User: How does a binder grip a helical surface where greasy side chains lie among charges of both signs? The target is a DUF1572 domain-containing protein from Bacteroidota.

Target: MSLSTEFITQAVFRLHEESVPRLLQCVKEVNDEQLWWRPNENSNSIGNLVLHVTGNVNQWINAGLGGDDDTRVRQSEFDNRGEIGRVEMVECMDAVMSRAKQVLHGLRESDLLKIHSVQGYKETGVSIVLHVVEHFSYHVGQMTYIVKSLRDIDTGYYSGHNLDKRNNLV

Starting binder: GHLSPAERRRKERENEIRLLRLGIDILELGLSDVQRSPNANSKAGKKEKKALRKAIRAKQRQIRALQQQ

The two are predicted to dock like this:
């Protein structure tokens, strides 16, 4: 297995098997008012963050690496106050993430090493993929904190795992 | 960590089922939102409820298909 194949496998795992289910869990745990609730006027709701990570992935992976048209209206992700419902936002996110998985699996080592233009920046493919993984996870962390603040619940992300295990040398 | 090809395919199928179940839960919340809205019994509201029920059934079929692999 090449380094590039392993890198892509891990990026897809982090996005599609780790972050997306957590995002969906956050959307599931809140009612409609809580979905759009903001702690203050300088902060974003769970709904805004779902739209925001969706726009980021579509722009950086699907357009930036996959060649799709960049139709992002970034400000609208933050301006929404419930004009889109939970079903439509999740369907949009699912479609973007499905396309992103196809783009990622199609990348070759040369795509990862060359420079692409995205959002006014010049970035290697490696940098783009790392940015998207980090950015998505960062905002899922914000969504999770909002859910816990509103619902006082355990989100269960590591249910059944023993996180107290230490690394073994042998 | 690192998985064999067979273990990876099993984990991918389990994740697909997990995502479909989460999707059904979200569609059911969407259906409940429409049912509680002032427009629940309008032409548009009835059409939306039908579409949501159809989407739920489609995901349920997909889960059954994956479980039979």
């Amino acid at each position: 297995m090449s380094l590039s194949t392993e890198f892509i496998t891990q990026a897809v795992f982090r996005l599609h098997e780790e972050s997306v289910p957590r995002l969906l869990q956050c959307v599931k745990e809140v009612n409609d008012e809580q979905l759009w609730w903001r702690p203050n006027e300088n902060s974003n709701s769970i709904g805004n963050l779902v739209l925001h990570v969706t726009g980021n992935v579509n722009q950086w992976i699907n357009a930036g690496l996959g060649g799709d048209d960049d139709t992002r209206v970034r400000q609208s992700e933050f301006d929404n106050r419930g004009e889109i419902g939970r079903v439509e936002m999740v369907e949009c996110m699912d479609a973007v993430m499905s396309r992103a998985k196809q783009v990622l699996h199609g990348l070759r080592e040369s795509d990862l090493l060359k420079i692409h233009s995205v959002q006014g920046y010049k970035e290697t493919g490696v940098s783009i993929v790392l940015h998207v993984v980090e950015h998505f996870s960062y905002h899922v962390g914000q969504m999770t904190y909002i859910v816990k603040s509103l619902r006082d619940i355990d989100t269960g992300y590591y249910s059944g795992h023993n996180l107290d295990k230490r690394n073994n040398l042998v | 960590g690192h998985l064999s090809p067979a273990e990876r395919r099993r984990k991918e199928r389990e994740n697909e089922i997990r995502l479909l179940r989460l999707g059904i839960d979200i569609l059911e919340l969407g259906l409940s939102d429409v049912q509680r809205s002032p427009n629940a019994n309008s032409k548009a509201g009835k059409k939306e409820k039908k579409a949501l029920r159809k989407a739920i059934r489609a995901k349920q079929r997909q889960i059954r298909a994956l479980q039979q692999q």

Expert: It must cover the nonpolar patches while suiting the charges around them. All structures and binding outcomes here are computed, not measured. Each step is compared with the baseline, the best design so far. Mutated residues are the binder's, in its first helix unless noted, and the residues they touch are the target's.

User: Take asparagine in place of Ile26, methionine in place of Leu27 and alanine in place of second-helix Leu52. Ile26 touches Leu24, Val27, Arg86 and Val90; both leucines touch Val87. Tighter or looser?

Expert: Far looser, by prediction. The pose shifts, and Asn26 makes hydrogen bonds but leaves Val90. A polar group probably suits this greasy patch poorly, though the mutations aren't separated.

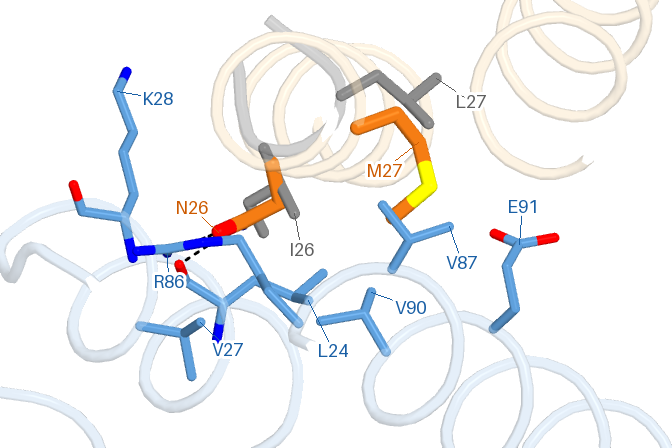
Asn26 and Met27 near target Leu24, Arg86 and Val87, with old side chains gray, new ones orange and target residues blue. These views use one predicted model apiece and draw its polar contacts as dashes; the description keeps to bonds found in a majority of the models.

User: What does methionine in place of Leu27, beside Val87, do alone?

Expert: Predicted binding is essentially unchanged. Met27 only grazes Val87 and Glu91, suggesting that the other mutations drove the previous loss.

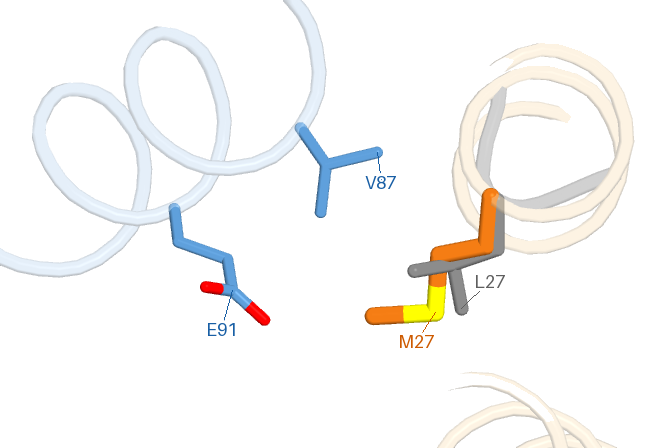
Met27 with target Val87 and Glu91.

User: Does arginine in place of Lys11, which has no lasting contact, make a stronger or weaker candidate?

Expert: Stronger, the predictions suggest, and it becomes the baseline. Arg11 lies against Phe13 and forms a salt bridge with Glu17. Its flat, charged tip likely serves both ring and acid.

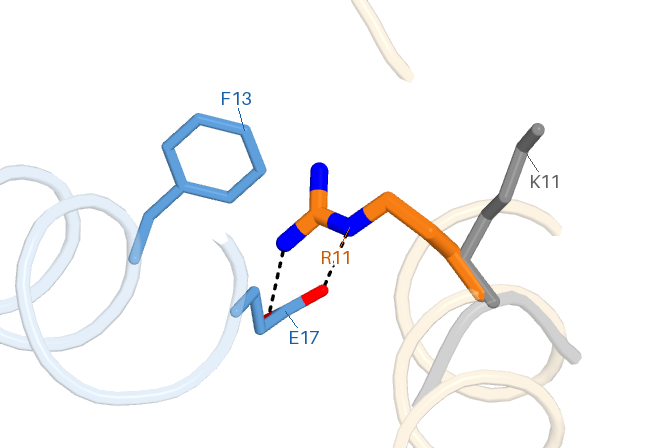
Arg11 with target Phe13 and Glu17.

User: Consider glycine in place of Asn15, valine in place of Leu19 and lysine in place of loop residue Asn39. Asn15 touches Glu17 and hydrogen-bonds to His16's backbone, Leu19 meets Pro21, and Asn39 is free. Is binding diminished?

Expert: No, predicted binding holds level, so the baseline stays. Gly15 and Lys39 make no lasting contact, while Val19 meets Val20 and Pro21. Binder Arg8 gains a salt bridge and binder Asp33 loses one, so changes may cancel.

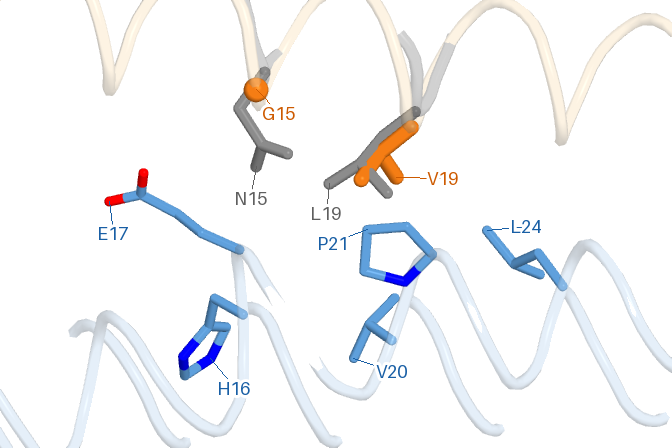
Val19 and Gly15 near target His16, Val20 and Pro21.

User: Should lysine in place of Gln35, which is clear of the target, improve things?

Expert: Expect no meaningful change. Lys35 finds no partner either.

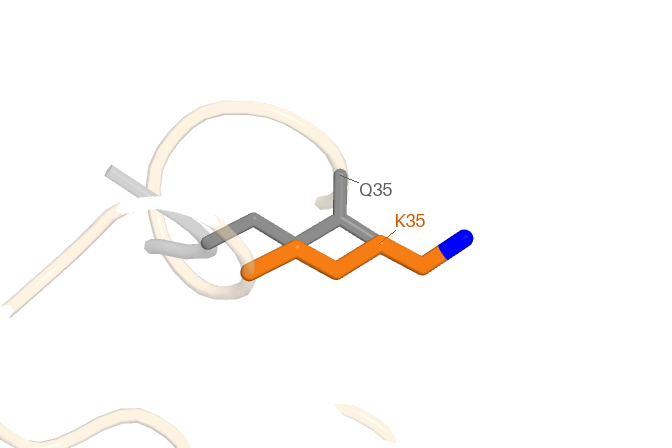
Lys35, with no target residue near enough to draw.

User: Which way does binding move with tryptophan in place of Arg8, and tyrosine in place of both Arg11 and Leu19? These graze Thr9, engage Phe13 and Glu17, and touch Pro21, respectively.

Expert: Sharply downward, in the prediction. Trp8 and Tyr11 meet Phe13, and Tyr19 reaches Val20, Leu24 and Asp94. These contacts apparently cannot offset losing the Glu17 salt bridge and binder Asn15's backbone bond.

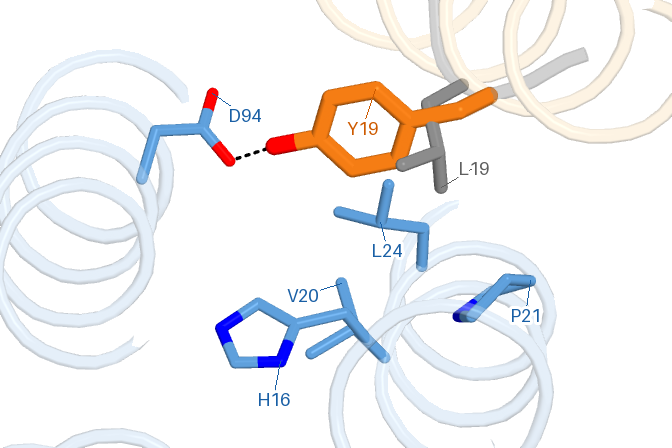
Tyr19 near target Val20, Leu24 and Asp94.

User: Try alanine in place of Asp25, glutamate in place of Leu27 and asparagine in place of Asp33. The aspartates pair with Lys28 and Arg86 respectively, and Leu27 touches Val87. Tighter or looser?

Expert: Much looser is the prediction, with no reliable placement of the binder. Removing salt bridges and setting an acid beside Val87 could both contribute.

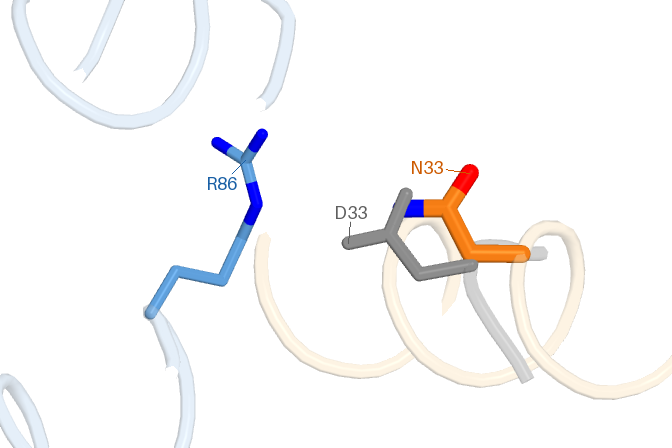
Asn33 near target Arg86, with the variant laid onto the earlier pose.

User: What about aspartate in place of Arg11, methionine in place of Leu19 and isoleucine in place of Leu27, which hold Phe13 and Glu17, Pro21, and Val87 respectively?

Expert: Computed binding decreases greatly. Asp11 loses both partners, Met19 spreads across Val20, Pro21 and Leu24, and Ile27 just brushes Val87. Reversing the charge near Glu17 is a plausible cause.

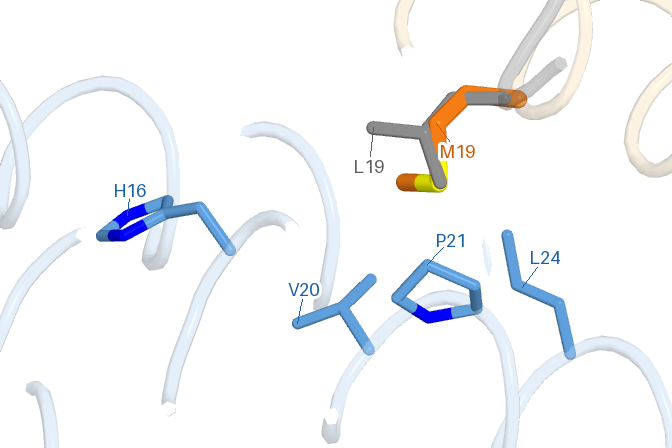
Met19 near target Val20, Pro21 and Leu24.

User: Take tyrosine in place of Arg11, glutamate in place of Leu22 and lysine in place of Asp25. Arg11 holds Phe13 and Glu17, Leu22 covers Pro21, Leu24 and Gln25, and Asp25 pairs with Lys28. Stronger or weaker?

Expert: Far weaker, it seems, and no dependable pose is predicted. Lys25 may repel Lys28, while Glu22 would put charge on a largely nonpolar patch.

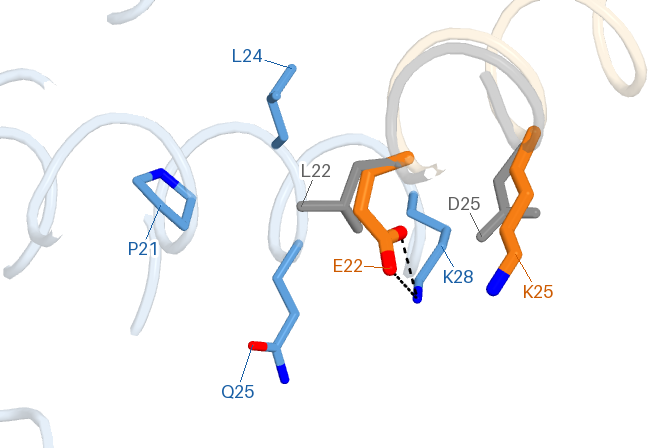
Glu22 and Lys25 near target Pro21, Leu24 and Lys28.

User: Is binding diminished by asparagine in place of Arg8, threonine in place of Arg11 and methionine in place of Glu12? Arg8 brushes Thr9, Arg11 holds Phe13 and Glu17, and Glu12 sits near that same acid.

Expert: Yes, severely, as modelled. None of the replacements keeps a contact. Any relief of acid repulsion seems outweighed by the lost grip.

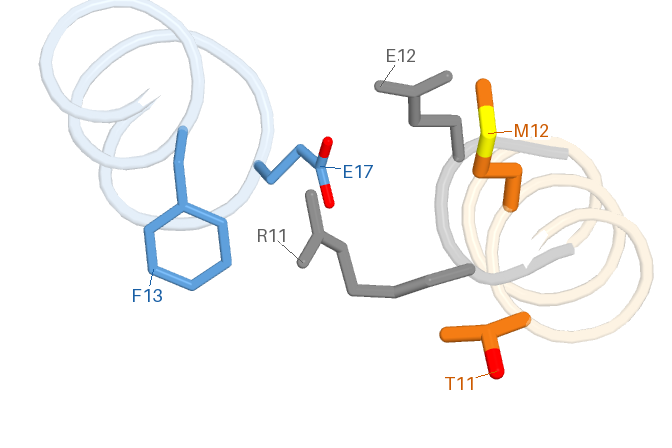
Thr11 and Met12 with target Phe13 and Glu17.

User: Should phenylalanine in place of Leu19, on Pro21, help?

Expert: No, expect a steep decline. Phe19 reaches Val20, Leu24 and Asp94, but binder Arg11 leaves Phe13 and binder Asn15 loses its backbone bond. The ring probably levers that end of the helix away.

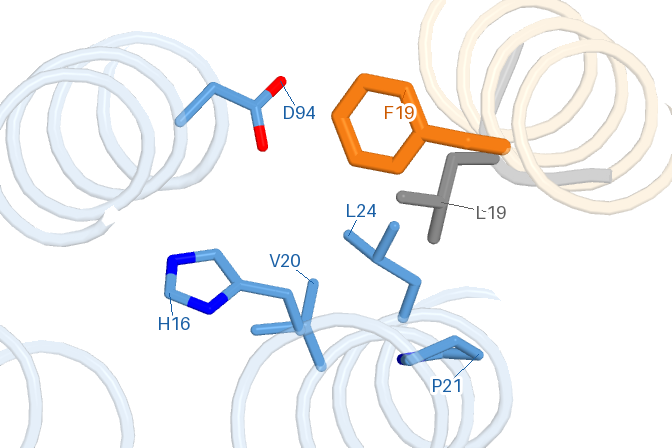
Phe19 near target Val20, Leu24 and Asp94.

User: Now leucine in place of Gly23, methionine in place of Leu27 and isoleucine in place of Leu29. Gly23 has no contact, Leu27 meets Val87, and Leu29 meets Lys28 and Arg86. Which direction?

Expert: Upward, by prediction, and all three enter the baseline. Leu23 covers Leu24 and Val90, Met27 meets Glu91, and Ile29 keeps the old partners, though binder Asp33's salt bridge goes. Filling the space above glycine is an attractive explanation, but that mutation isn't isolated.

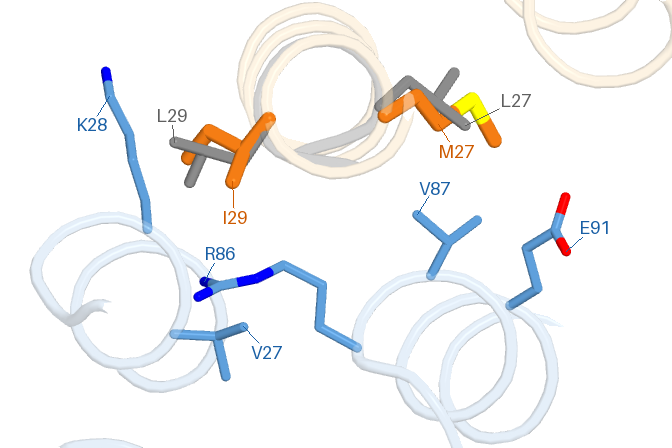
Ile29 and Met27 near target Lys28, Arg86 and Glu91.

User: Consider valine in place of Leu22, leucine in place of Ile26 and tyrosine in place of second-helix Leu52. Leu22 covers Pro21 and Leu24, Ile26 nestles among Leu24, Val27, Lys28, Arg86 and Val90, and Leu52 meets Val87. Tighter or looser?

Expert: Predicted to be far looser, with no trustworthy pose. Shape apparently matters here as well as greasiness.

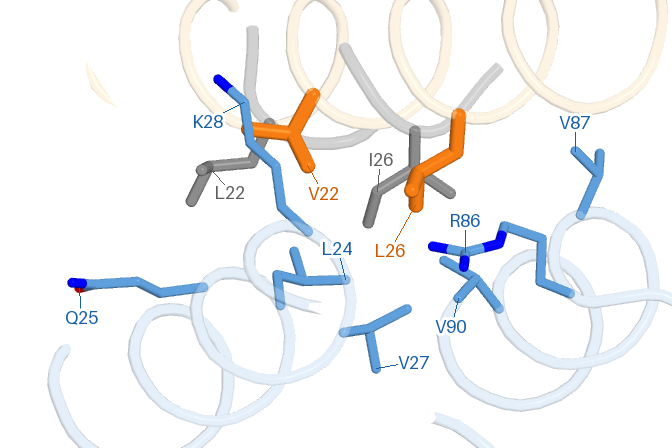
Leu26 and Val22 near target Leu24, Val27 and Val90.

User: What is the effect of glutamate in place of Asn15, which touches Glu17 and bonds to His16's backbone?

Expert: Predicted binding decreases. Glu15 loses that bond and crowds Glu17, so repulsion is likely.

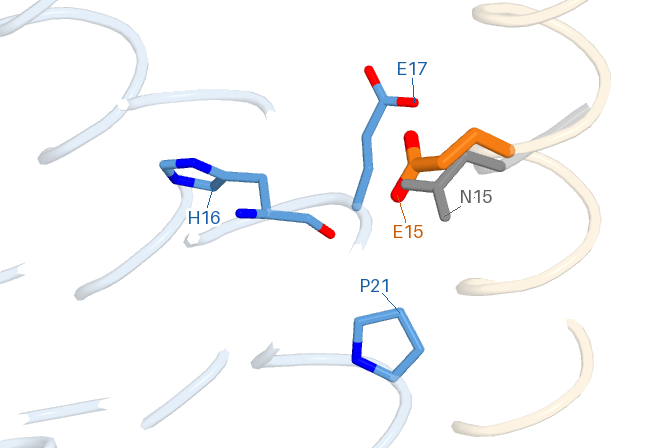
Glu15 with target His16, Glu17 and Pro21.

User: And aspartate in place of Asn15, leucine in place of Arg18 and methionine in place of Leu23? They contact His16 and Glu17, Pro21, and Leu24 and Val90, respectively.

Expert: A weaker candidate, the predictions suggest. Met23 adds Glu91 and Asp94, but Leu18 hardly reaches Pro21, and Asp15 again sets acid against Glu17, a probable cost.

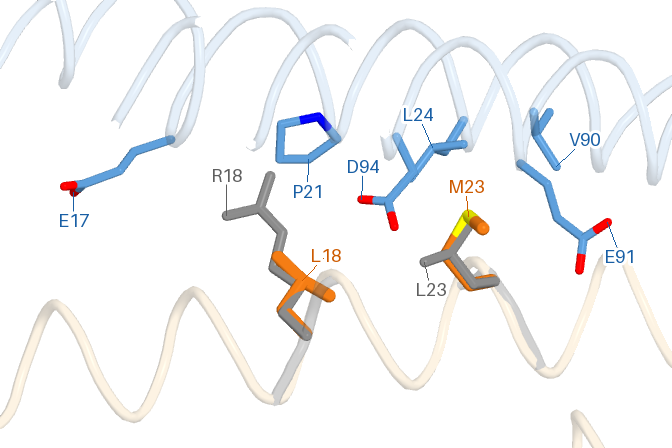
Met23 and Leu18 near target Pro21, Leu24 and Val90.

User: On this baseline, does lysine in place of the contact-free Gln35 diminish binding?

Expert: No, predicted binding stays about level. Lys35 remains clear of the target and isn't kept.

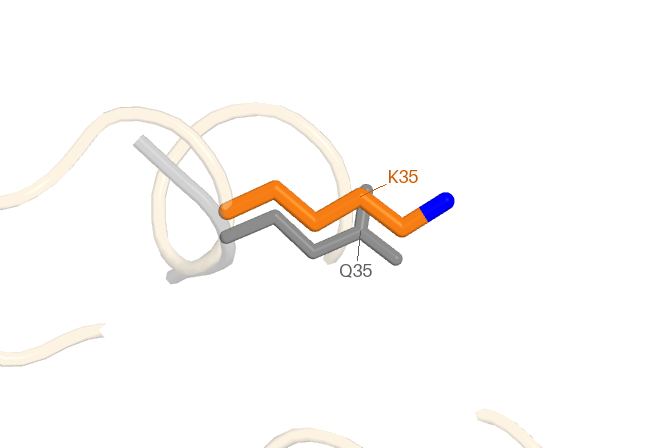
Lys35, with no target residue close enough to show.

User: Should we expect improvement from glutamine in place of Arg8, valine in place of Leu19 and lysine in place of Gln35? Arg8 touches Thr9, Leu19 touches Val20 and Pro21, and Gln35 nothing.

Expert: Yes, improvement is expected, and this becomes the baseline. Gln8 skims Thr9, Val19 keeps Val20, Lys35 stays free, and binder Leu23 gains Asp94. The smaller valine may let the helix settle, although it brought no gain in an earlier combination.

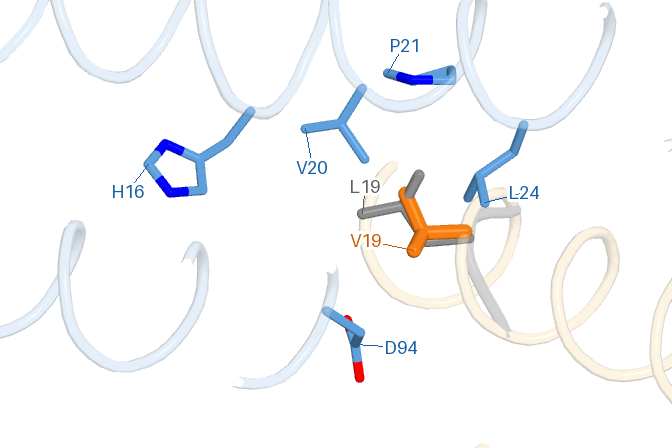
Val19 near target Val20, Pro21 and Leu24.

User: Which way with glycine in place of Asn15, alanine in place of Gly30 and alanine in place of second-helix Lys47? Asn15 contacts His16 and Glu17, Gly30 grazes Val87, and Lys47 is free.

Expert: Predicted binding stays put, as does the baseline. Gly15 and Ala47 lack contacts, and Ala30 still grazes Val87. Binder Glu16 gains a salt bridge with Lys101 while binder Ile29 loses its partners, perhaps an even trade.

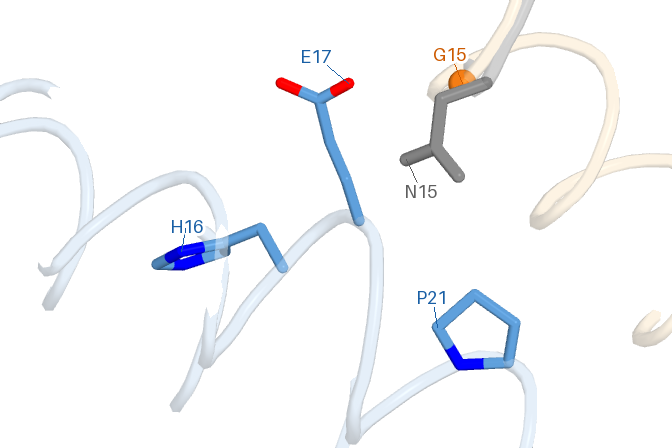
Gly15 with target His16, Glu17 and Pro21.

User: Which design is best overall?

Expert: The one carrying Gln8, Arg11, Val19, Leu23, Met27, Ile29 and Lys35. It is predicted to bind far better than the start, with a confidently modelled interface.

Final binder: GHLSPAEQRRRERENEIRVLRLLIDIMEIGLSDVKRSPNANSKAGKKEKKALRKAIRAKQRQIRALQQQ

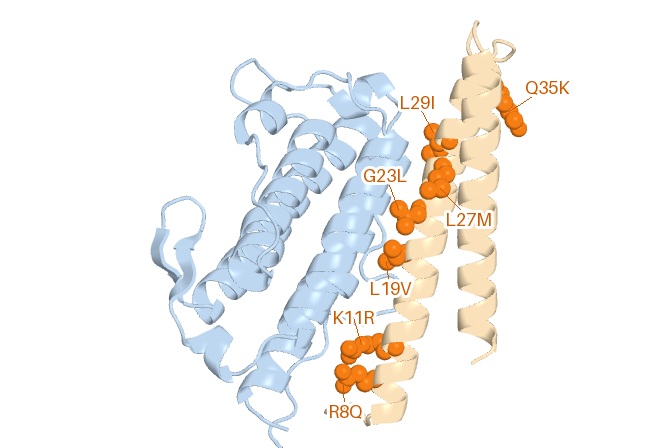
The final complex, with target pale blue, binder pale orange and side chains that differ from the start as orange spheres.

User: What does this target want?

Expert: The predictions favor nonpolar binder residues Leu22, Leu23 and Ile26 over the target's Pro21, Leu24, Val27 and Val90, with Leu52 on Val87. Flanking them, binder Arg11 engages Phe13 and Glu17, and binder Asp25 pairs with Lys28. Only Arg11's benefit is shown in isolation. Binder position 19 suits valine or leucine, 27 accepts leucine or methionine, and 15 tolerates asparagine or glycine. The predictions disfavor rings at 19 and acids at 15 and, on evidence from combined mutations, losing Arg11 or Asp25 and making positions 22 and 26 polar or differently shaped.